# Nanobody replacements against a Chloroflexota response regulatory domain

Target sequence: MAEALDERKLIAIVEDDPRLTEMFCDVLKFFGQWRVHIFSDGQIAKDQLPHVGADLVLLDVGLPSLDGGSLYKYLRGHSNTKNTPIIVMTGSRDWELHRMGLQAGILLRKPFNMQELVSIIRALLPEE

Starting nanobody (VHH): EVKLVESGGGLVQPGGSLRLSCAASGFTVSDYVMGWYRQTPGKQRDLVADISEFGTIRYGDSVKGRFTISRDNTKNTVYLQMNSLKPEDTAVYYCARIDYNYYYRTEYWGQGTQVTVSS

Predicted starting complex, target first:
């Protein structure tokens, strides 16, 4: 007897703040019934994220421990992730985002409530 | 002012049914995560069921298949239909609204209603 495969969409998250990652796990698994994979280290994310089969990426570019601009460009250039939606979570001002090449991305400005996040993800991942 | 008032608790025999009601005021229940929790003496409150503003429902493992959460937006009320009740379901049942903020959950609780399942 074969078990049904878990066909739920996978959301990869690059974030090193444990308060946020705990909240993301609770909210995204509950509200969207999505699978969640968290990377708390930018280099590990760069090495592994293109190979986990993510359907959407949440990228925190505002933390000093993560070079989000370089990671964003890397993912846009990688054959596995070049077309994967990336939501850029940022506290940065518009001119800083432009300088980092993130101006054209899907932006979510901090602080945000989790209902905003869920609504954006549902719009980008409409199939359940 | 956020206010939650539970009702419908009582004494019931094993295998029986009860319907709990949570009348809300100060907000619209369909805009928030609403849930039922239960607590026995000396333990933390455990999730029984919740329903999100998007209609997503979650049940605790011990009640799945026996309990049903629902809401009536015209009465601004959340319900818990409890079927096939067992002695281990004996607890104080609390209605809650849970706000998911950036870093923290903000929790609003009712006063609770006692459910006792006893032969």
């Amino acid at each position: 007897m074969a078990e049904a495969l878990d066909e739920r969409k996978l959301i990869a998250i690059v974030e090193d703040d444990p308060r946020l990652t705990e909240m993301f796990c609770d909210v995204l698994k509950f509200f969207g019934q999505w699978r969640v994979h968290i990377f708390s280290d930018g280099q590990i994310a760069k090495d592994q994220l293109p190979h986990v089969g993510a359907d959407l990426v949440l990228l925190d570019v505002g933390l000093p421990s993560l070079d989000g601009g370089s990671l964003y460009k890397y993912l846009r250039g990688h054959s596995n992730t070049k077309n994967t939606p990336i939501i850029v979570m940022t506290g940065s001002r518009d001119w800083e985002l432009h300088r980092m090449g993130l101006q054209a991305g899907i932006l979510l400005r901090k602080p945000f409530n989790m209902q905003e996040l869920v609504s954006i993800i549902r719009a980008l991942l409409p199939e359940e | 002012e956020v206010k939650l008032v539970e009702s419908g608790g009582g004494l019931v025999q094993p295998g029986g049914s009860l319907r709990l009601s949570c009348a809300a005021s100060g907000f619209t229940v369909s805009d928030y995560v609403m849930g039922w929790y239960r607590q026995t003496p000396g333990k933390q409150r455990d999730l029984v069921a919740d329903i999100s503003e998007f209609g997503t429902i979650r049940y605790g493992d011990s009640v799945k298949g026996r309990f049903t959460i629902s809401r009536d937006n015209t009465k601004n009320t959340v319900y818990l239909q409890m079927n096939s009740l067992k002695p281990e379901d004996t607890a104080v049942y609390y209605c809650a609204r849970i706000d998911y903020n950036y870093y923290y959950r903000t929790e609003y609780w009712g006063q609770g209603t006692q459910v006792t399942v006893s032969s």

The target came from a Chloroflexota response regulatory domain-containing protein. The site was mostly helical, combining hydrophobic residues such as Leu20, Met23, Phe30, Phe31 and Met114 with charged ones such as Glu22, Asp26 and Arg122. The starting nanobody reached it through all three CDR loops. Numbering is sequential along each chain and follows no antibody scheme.

Every structure and binding effect described here was predicted by computation, not measured. Each design was made from, and compared with, the best one so far, called the reference.

## 1. E107Y

With E107Y in CDR3, the modelled interface improved, and this design became the reference. Neither glutamate nor tyrosine made steady contact with the target. Elsewhere, salt bridges appeared from binder Arg58 to target Asp26 and from binder Arg105 to target Glu22. Removing a negative charge may have favored these pairings indirectly.

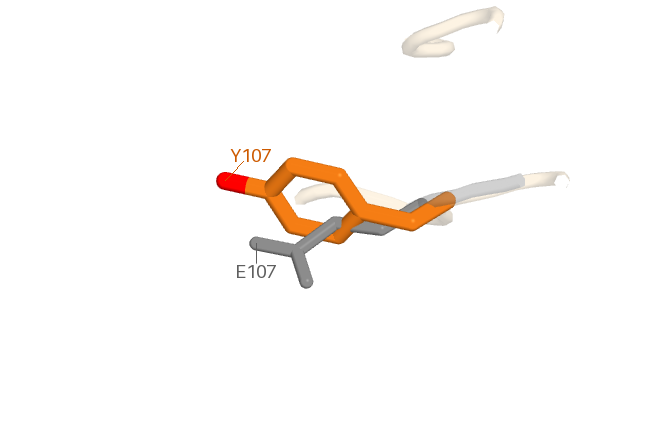
E107Y, with the old side chain in gray and the new in orange; target residues, blue in close-ups, are too distant to appear here. Only one of the repeated predictions is pictured each time, with dashes for its possible hydrogen bonds; the text goes by what most predictions agree on, which may be fewer bonds.

## 2. S52T

The CDR2 replacement S52T outperformed the reference in silico and was carried forward. Threonine lay against target Phe30 and Phe31, as serine had, while binder Tyr100 gained a hydrogen bond to target Asp26. The added methyl group may have fitted the aromatic patch more snugly without sacrificing the hydroxyl.

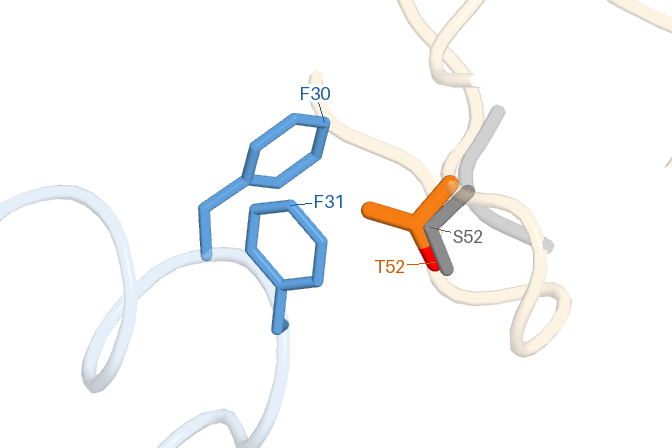
S52T beside target Phe30 and Phe31.

## 3. E53R

E53R in CDR2 underperformed by a wide margin in silico and was dropped. Glutamate had touched and hydrogen-bonded to target Gln115, whereas the arginine design could not be placed reliably on the target. A bulky, positive group may have been unwelcome here, but no contacts were available to confirm this.

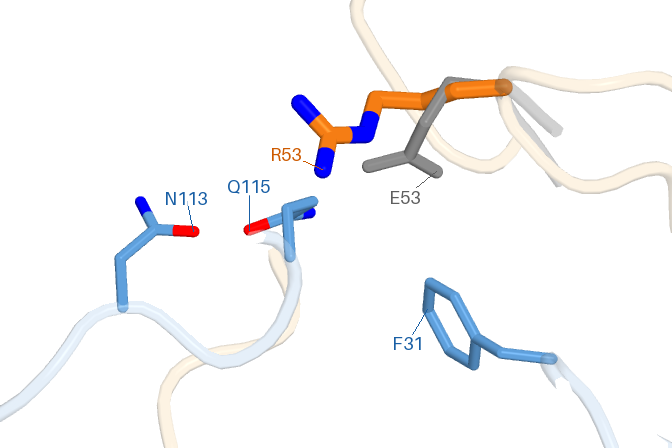
E53R laid onto the reference pose, with target Phe31, Asn113 and Gln115.

## 4. R105H

The modelled interface deteriorated sharply with R105H in CDR3, so the reference stood. Arginine had formed salt bridges with target Glu22 and Asp26 and rested against Met23. With histidine, no dependable binding arrangement emerged. Being shorter and mostly uncharged, it probably could not serve these acidic residues.

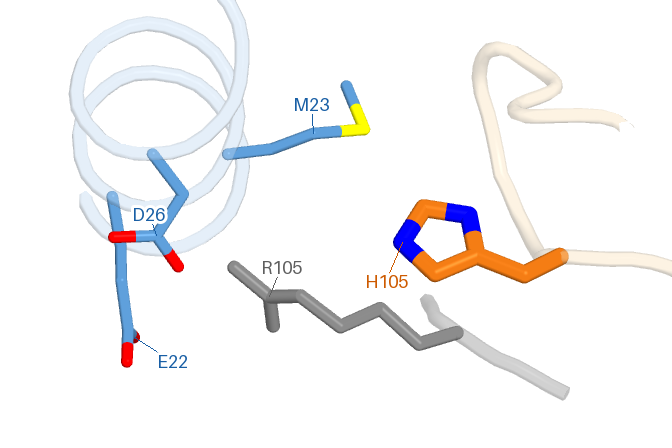
R105H with target Glu22, Met23 and Asp26.

## 5. F54E

F54E in CDR2 heavily underperformed the reference in silico and was set aside. Phenylalanine had nestled against target Phe31, Val118 and Arg122. Glutamate kept no steady contact, and the nanobody sat differently on the target. Although a pairing with Arg122 might seem plausible, the ring's nonpolar surface apparently mattered more.

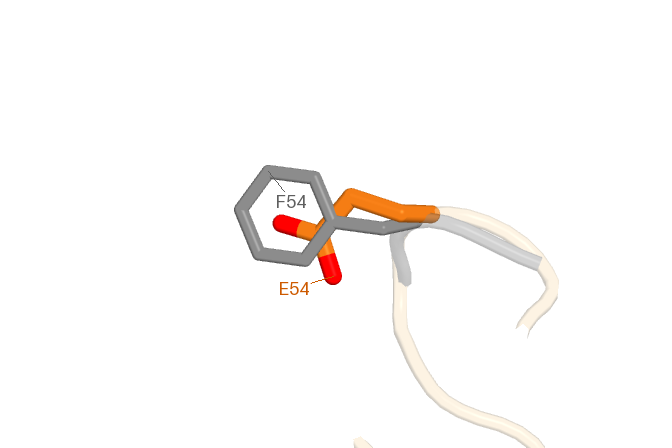
F54E with the old binder laid onto the new pose and no target residue near enough to draw.

## 6. R105D

Under R105D in CDR3, the modelled interface deteriorated greatly, and arginine was retained. The design had no trustworthy placement on the target. Aspartate reversed the charge that had paired with target Glu22 and Asp26, probably turning attraction into repulsion, and offered less chain to lay against Met23.

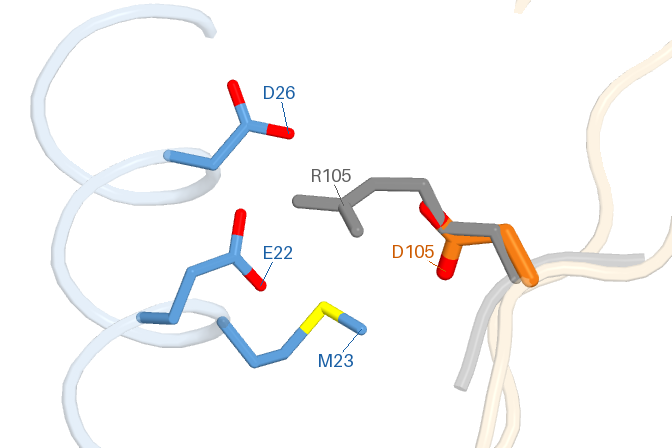
R105D laid onto the reference pose, with target Glu22, Met23 and Asp26.

## 7. Y103R

The design with Y103R in CDR3 underperformed in silico and was not kept. Tyrosine had leaned on target Arg19 and Leu20; arginine kept Leu20, left Arg19 and formed a salt bridge with target Asp17. Backbone hydrogen bonds also appeared from binder Tyr100 and Tyr102 to target Met114 and Phe112, respectively.

However, target Phe30 lost its contact with binder Val33 and its hydrogen bond from binder Thr56, and binder Tyr100 no longer bonded to target Asp26. These losses seem to have outweighed the new polar links.

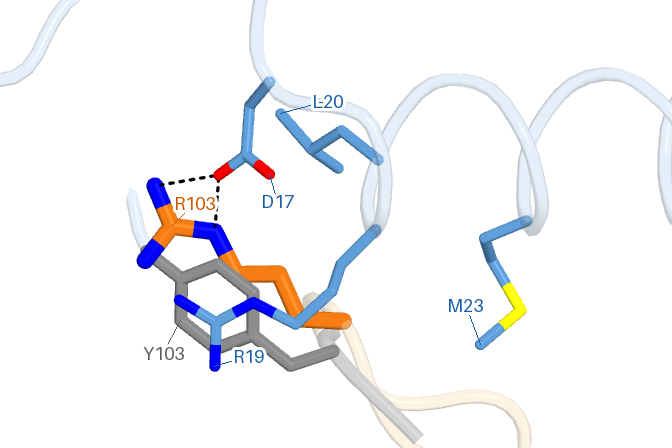
Y103R among target Asp17, Arg19, Leu20 and Met23.

## 8. Y100W

The modelled interface deteriorated with Y100W in CDR3, leaving the reference unchanged. Tyrosine had touched target Met23, Val27, Phe31 and Met114 while hydrogen-bonding to Asp26. Tryptophan also reached target Phe30 and made a backbone hydrogen bond with Met114, but met Asp26 without bonding to it.

The salt bridges from binder Arg58 to target Asp26 and binder Arg105 to target Glu22 disappeared, as did the bond from binder Thr56 to target Phe30. The larger ring may have disturbed the surrounding polar network.

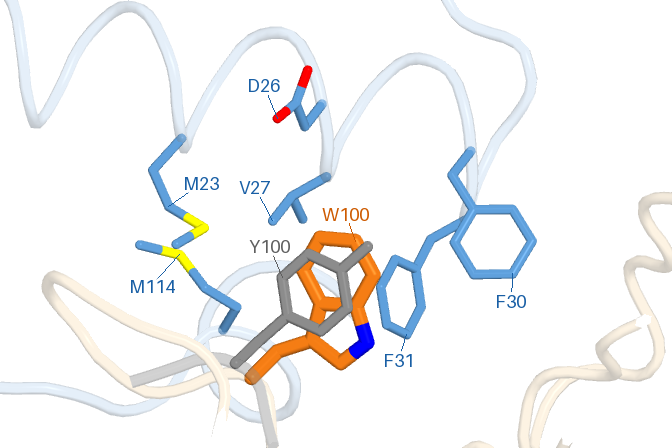
Y100W among target Met23, Asp26, Val27, Phe30, Phe31 and Met114.

## 9. Y100H

Y100H, at the same CDR3 position, underperformed severely in silico and was discarded. No reliable complex was predicted. The smaller, more polar histidine probably could not both cover the hydrophobic surface around target Val27 and reach Asp26, as tyrosine had.

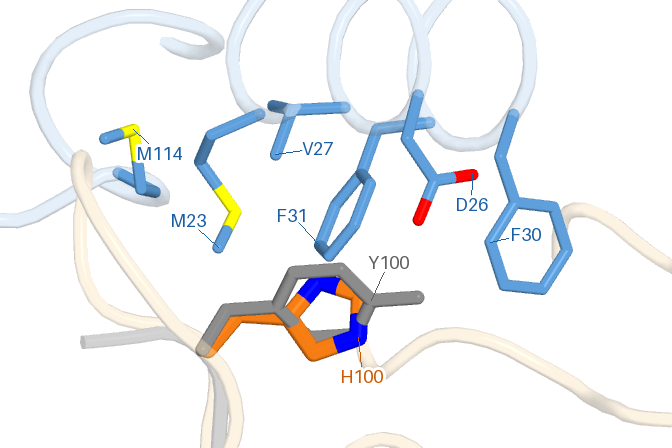
Y100H laid onto the reference pose, with target Met23, Asp26, Val27, Phe30, Phe31 and Met114.

## 10. D50V

With D50V in CDR2, the modelled interface deteriorated markedly, so aspartate stayed. Both side chains touched target Phe30. Binder Thr56 traded its hydrogen bond to that residue's backbone for simple contact, binder Val33 lost touch with it, and binder Glu53 lost its hydrogen bond to target Gln115. Binder Tyr100 gained a backbone bond with target Met114. Aspartate may have helped organize CDR2, since its direct contact did not explain the result.

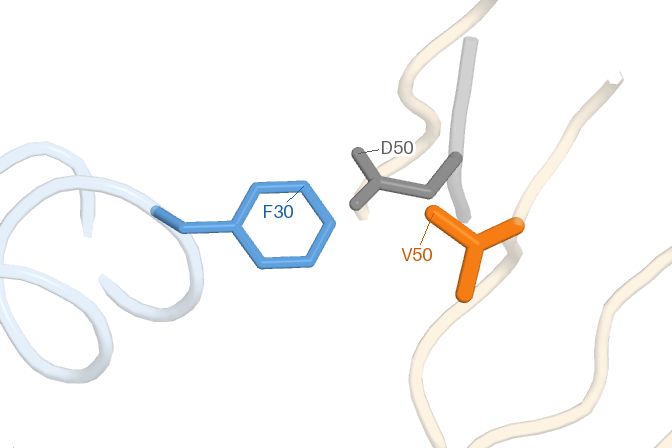
D50V beside target Phe30.

## 11. V33I

In CDR1, V33I greatly underperformed the reference in silico and was not adopted. Valine had touched target Phe30 and Phe31, but isoleucine reached only Phe31. Binder Asp50 and Thr52 also parted from target Phe30, and binder Phe54 from target Phe31, although binder Tyr100 gained the backbone bond with target Met114. The extra carbon may have wedged CDR2 away from the aromatic patch.

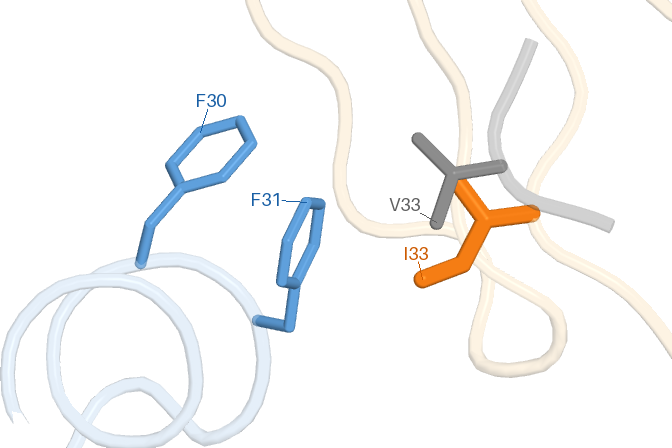
V33I beside target Phe30 and Phe31.

## 12. Y104W

Y104W in CDR3 made the modelled interface deteriorate steeply and was dropped. Either ring only grazed target Met23, so the local contacts offered no explanation. Elsewhere, binder Val33 lost target Phe30, and hydrogen bonds vanished from binder Thr56 to target Phe30 and binder Tyr100 to target Asp26, possibly reflecting a shifted loop.

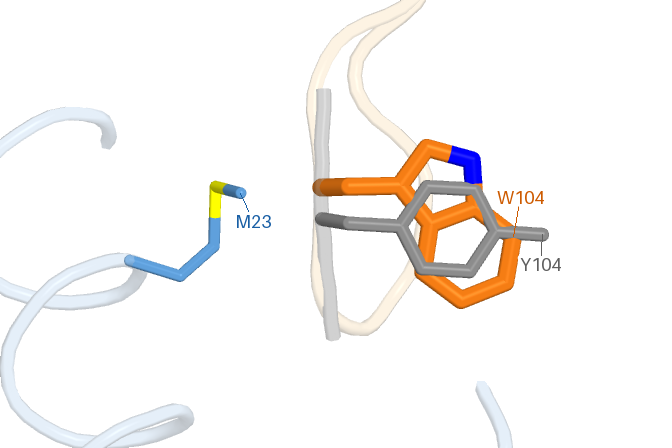
Y104W near target Met23.

## 13. V33L

The CDR1 replacement V33L underperformed strongly in silico, and valine remained. Leucine preserved contact with target Phe30 and Phe31, but binder Thr56 lost its hydrogen bonds to their backbones, and binder Arg105 lost its bridge to target Glu22. A new contact between binder Thr56 and target Phe30 and a backbone bond between binder Tyr100 and target Met114 did not compensate. As with isoleucine, added bulk was the likely problem.

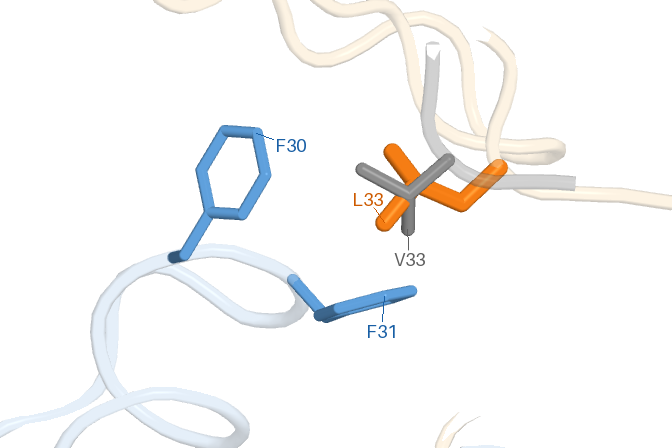
V33L beside target Phe30 and Phe31.

## 14. R105G

The modelled interface deteriorated drastically with R105G in CDR3, and the reference held. No credible placement was found. Glycine removed the side chain that had engaged target Glu22, Met23 and Asp26. Together with the histidine and aspartate designs, this suggested a need for both reach and positive charge.

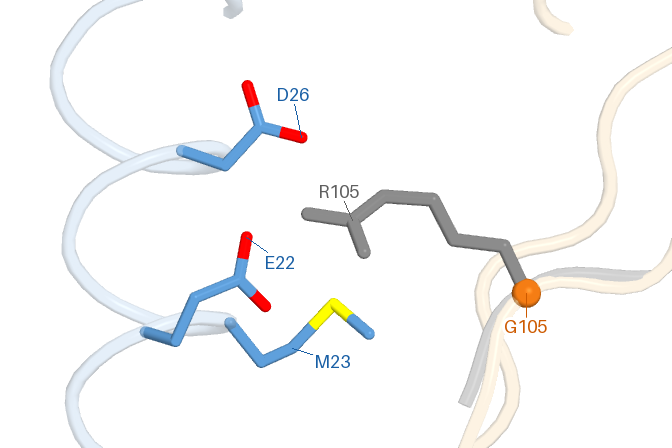
R105G laid onto the reference pose, with target Glu22, Met23 and Asp26.

## 15. E53M

E53M in CDR2 outperformed the reference in silico and became the new reference. Methionine gave up the hydrogen bond to target Gln115 but stayed against that residue and added contact with target Phe31. A flexible, nonpolar chain apparently suited this edge of the aromatic patch better than either glutamate or arginine.

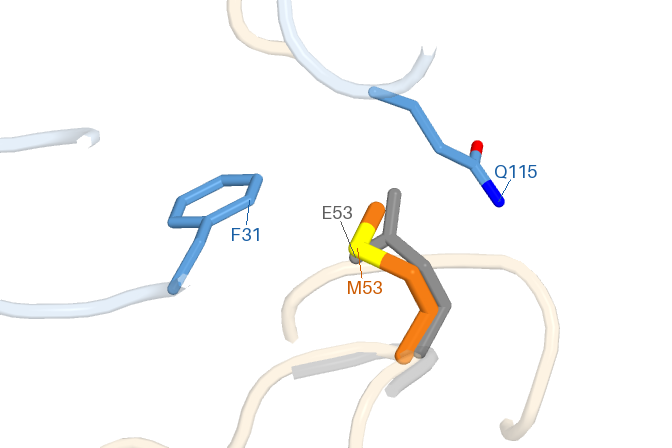
E53M with target Phe31 and Gln115.

## 16. Y102L

With Y102L in CDR3, the modelled interface deteriorated, so tyrosine was kept. Its ring had contacted target Leu20, Phe24, Lys110, Pro111, Phe112 and Met114. Leucine retained the others but missed Pro111 and Met114, suggesting that hydrophobicity alone could not replace the ring's breadth.

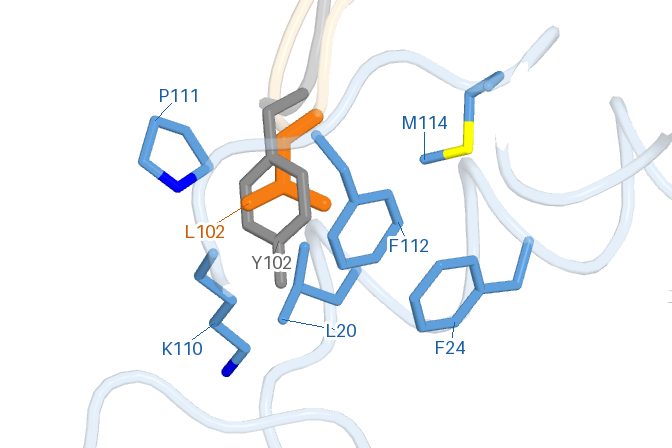
Y102L among target Leu20, Phe24, Lys110, Pro111, Phe112 and Met114.

## The resulting design

The best design was E107Y+S52T+E53M. It far outperformed the starting nanobody in silico, and its interface was predicted with confidence.

Final sequence: EVKLVESGGGLVQPGGSLRLSCAASGFTVSDYVMGWYRQTPGKQRDLVADITMFGTIRYGDSVKGRFTISRDNTKNTVYLQMNSLKPEDTAVYYCARIDYNYYYRTYYWGQGTQVTVSS

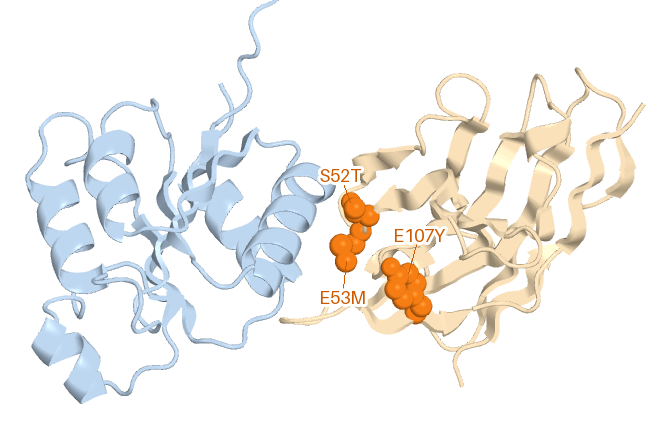
The whole final complex, with the target in pale blue, the binder in pale orange and the E107Y+S52T+E53M side chains as orange spheres.

## What the predictions favor

The predictions favored a close fit around target Phe30 and Phe31: compact side chains at binder Val33 and Thr52, flexible nonpolar Met53 and aromatic Phe54, with Asp50 retained and Thr56 bonding to the target backbone. Target Glu22 and Asp26 were best served by long, positive binder Arg105, with Arg58 and Tyr100 also engaging Asp26. In CDR3, tyrosine was preferred at binder positions 100, 102 and 103 against largely hydrophobic surface, and also at 104 and 107 despite little or no direct contact.

The models argued against added bulk at binder positions 33, 100 and 104, smaller side chains at 100 and 102, charge at 53 or 54, valine at 50, and losing Arg105. New contacts were generally a poor trade when they came with the loss of existing links to target Asp26, Phe30 or Phe31.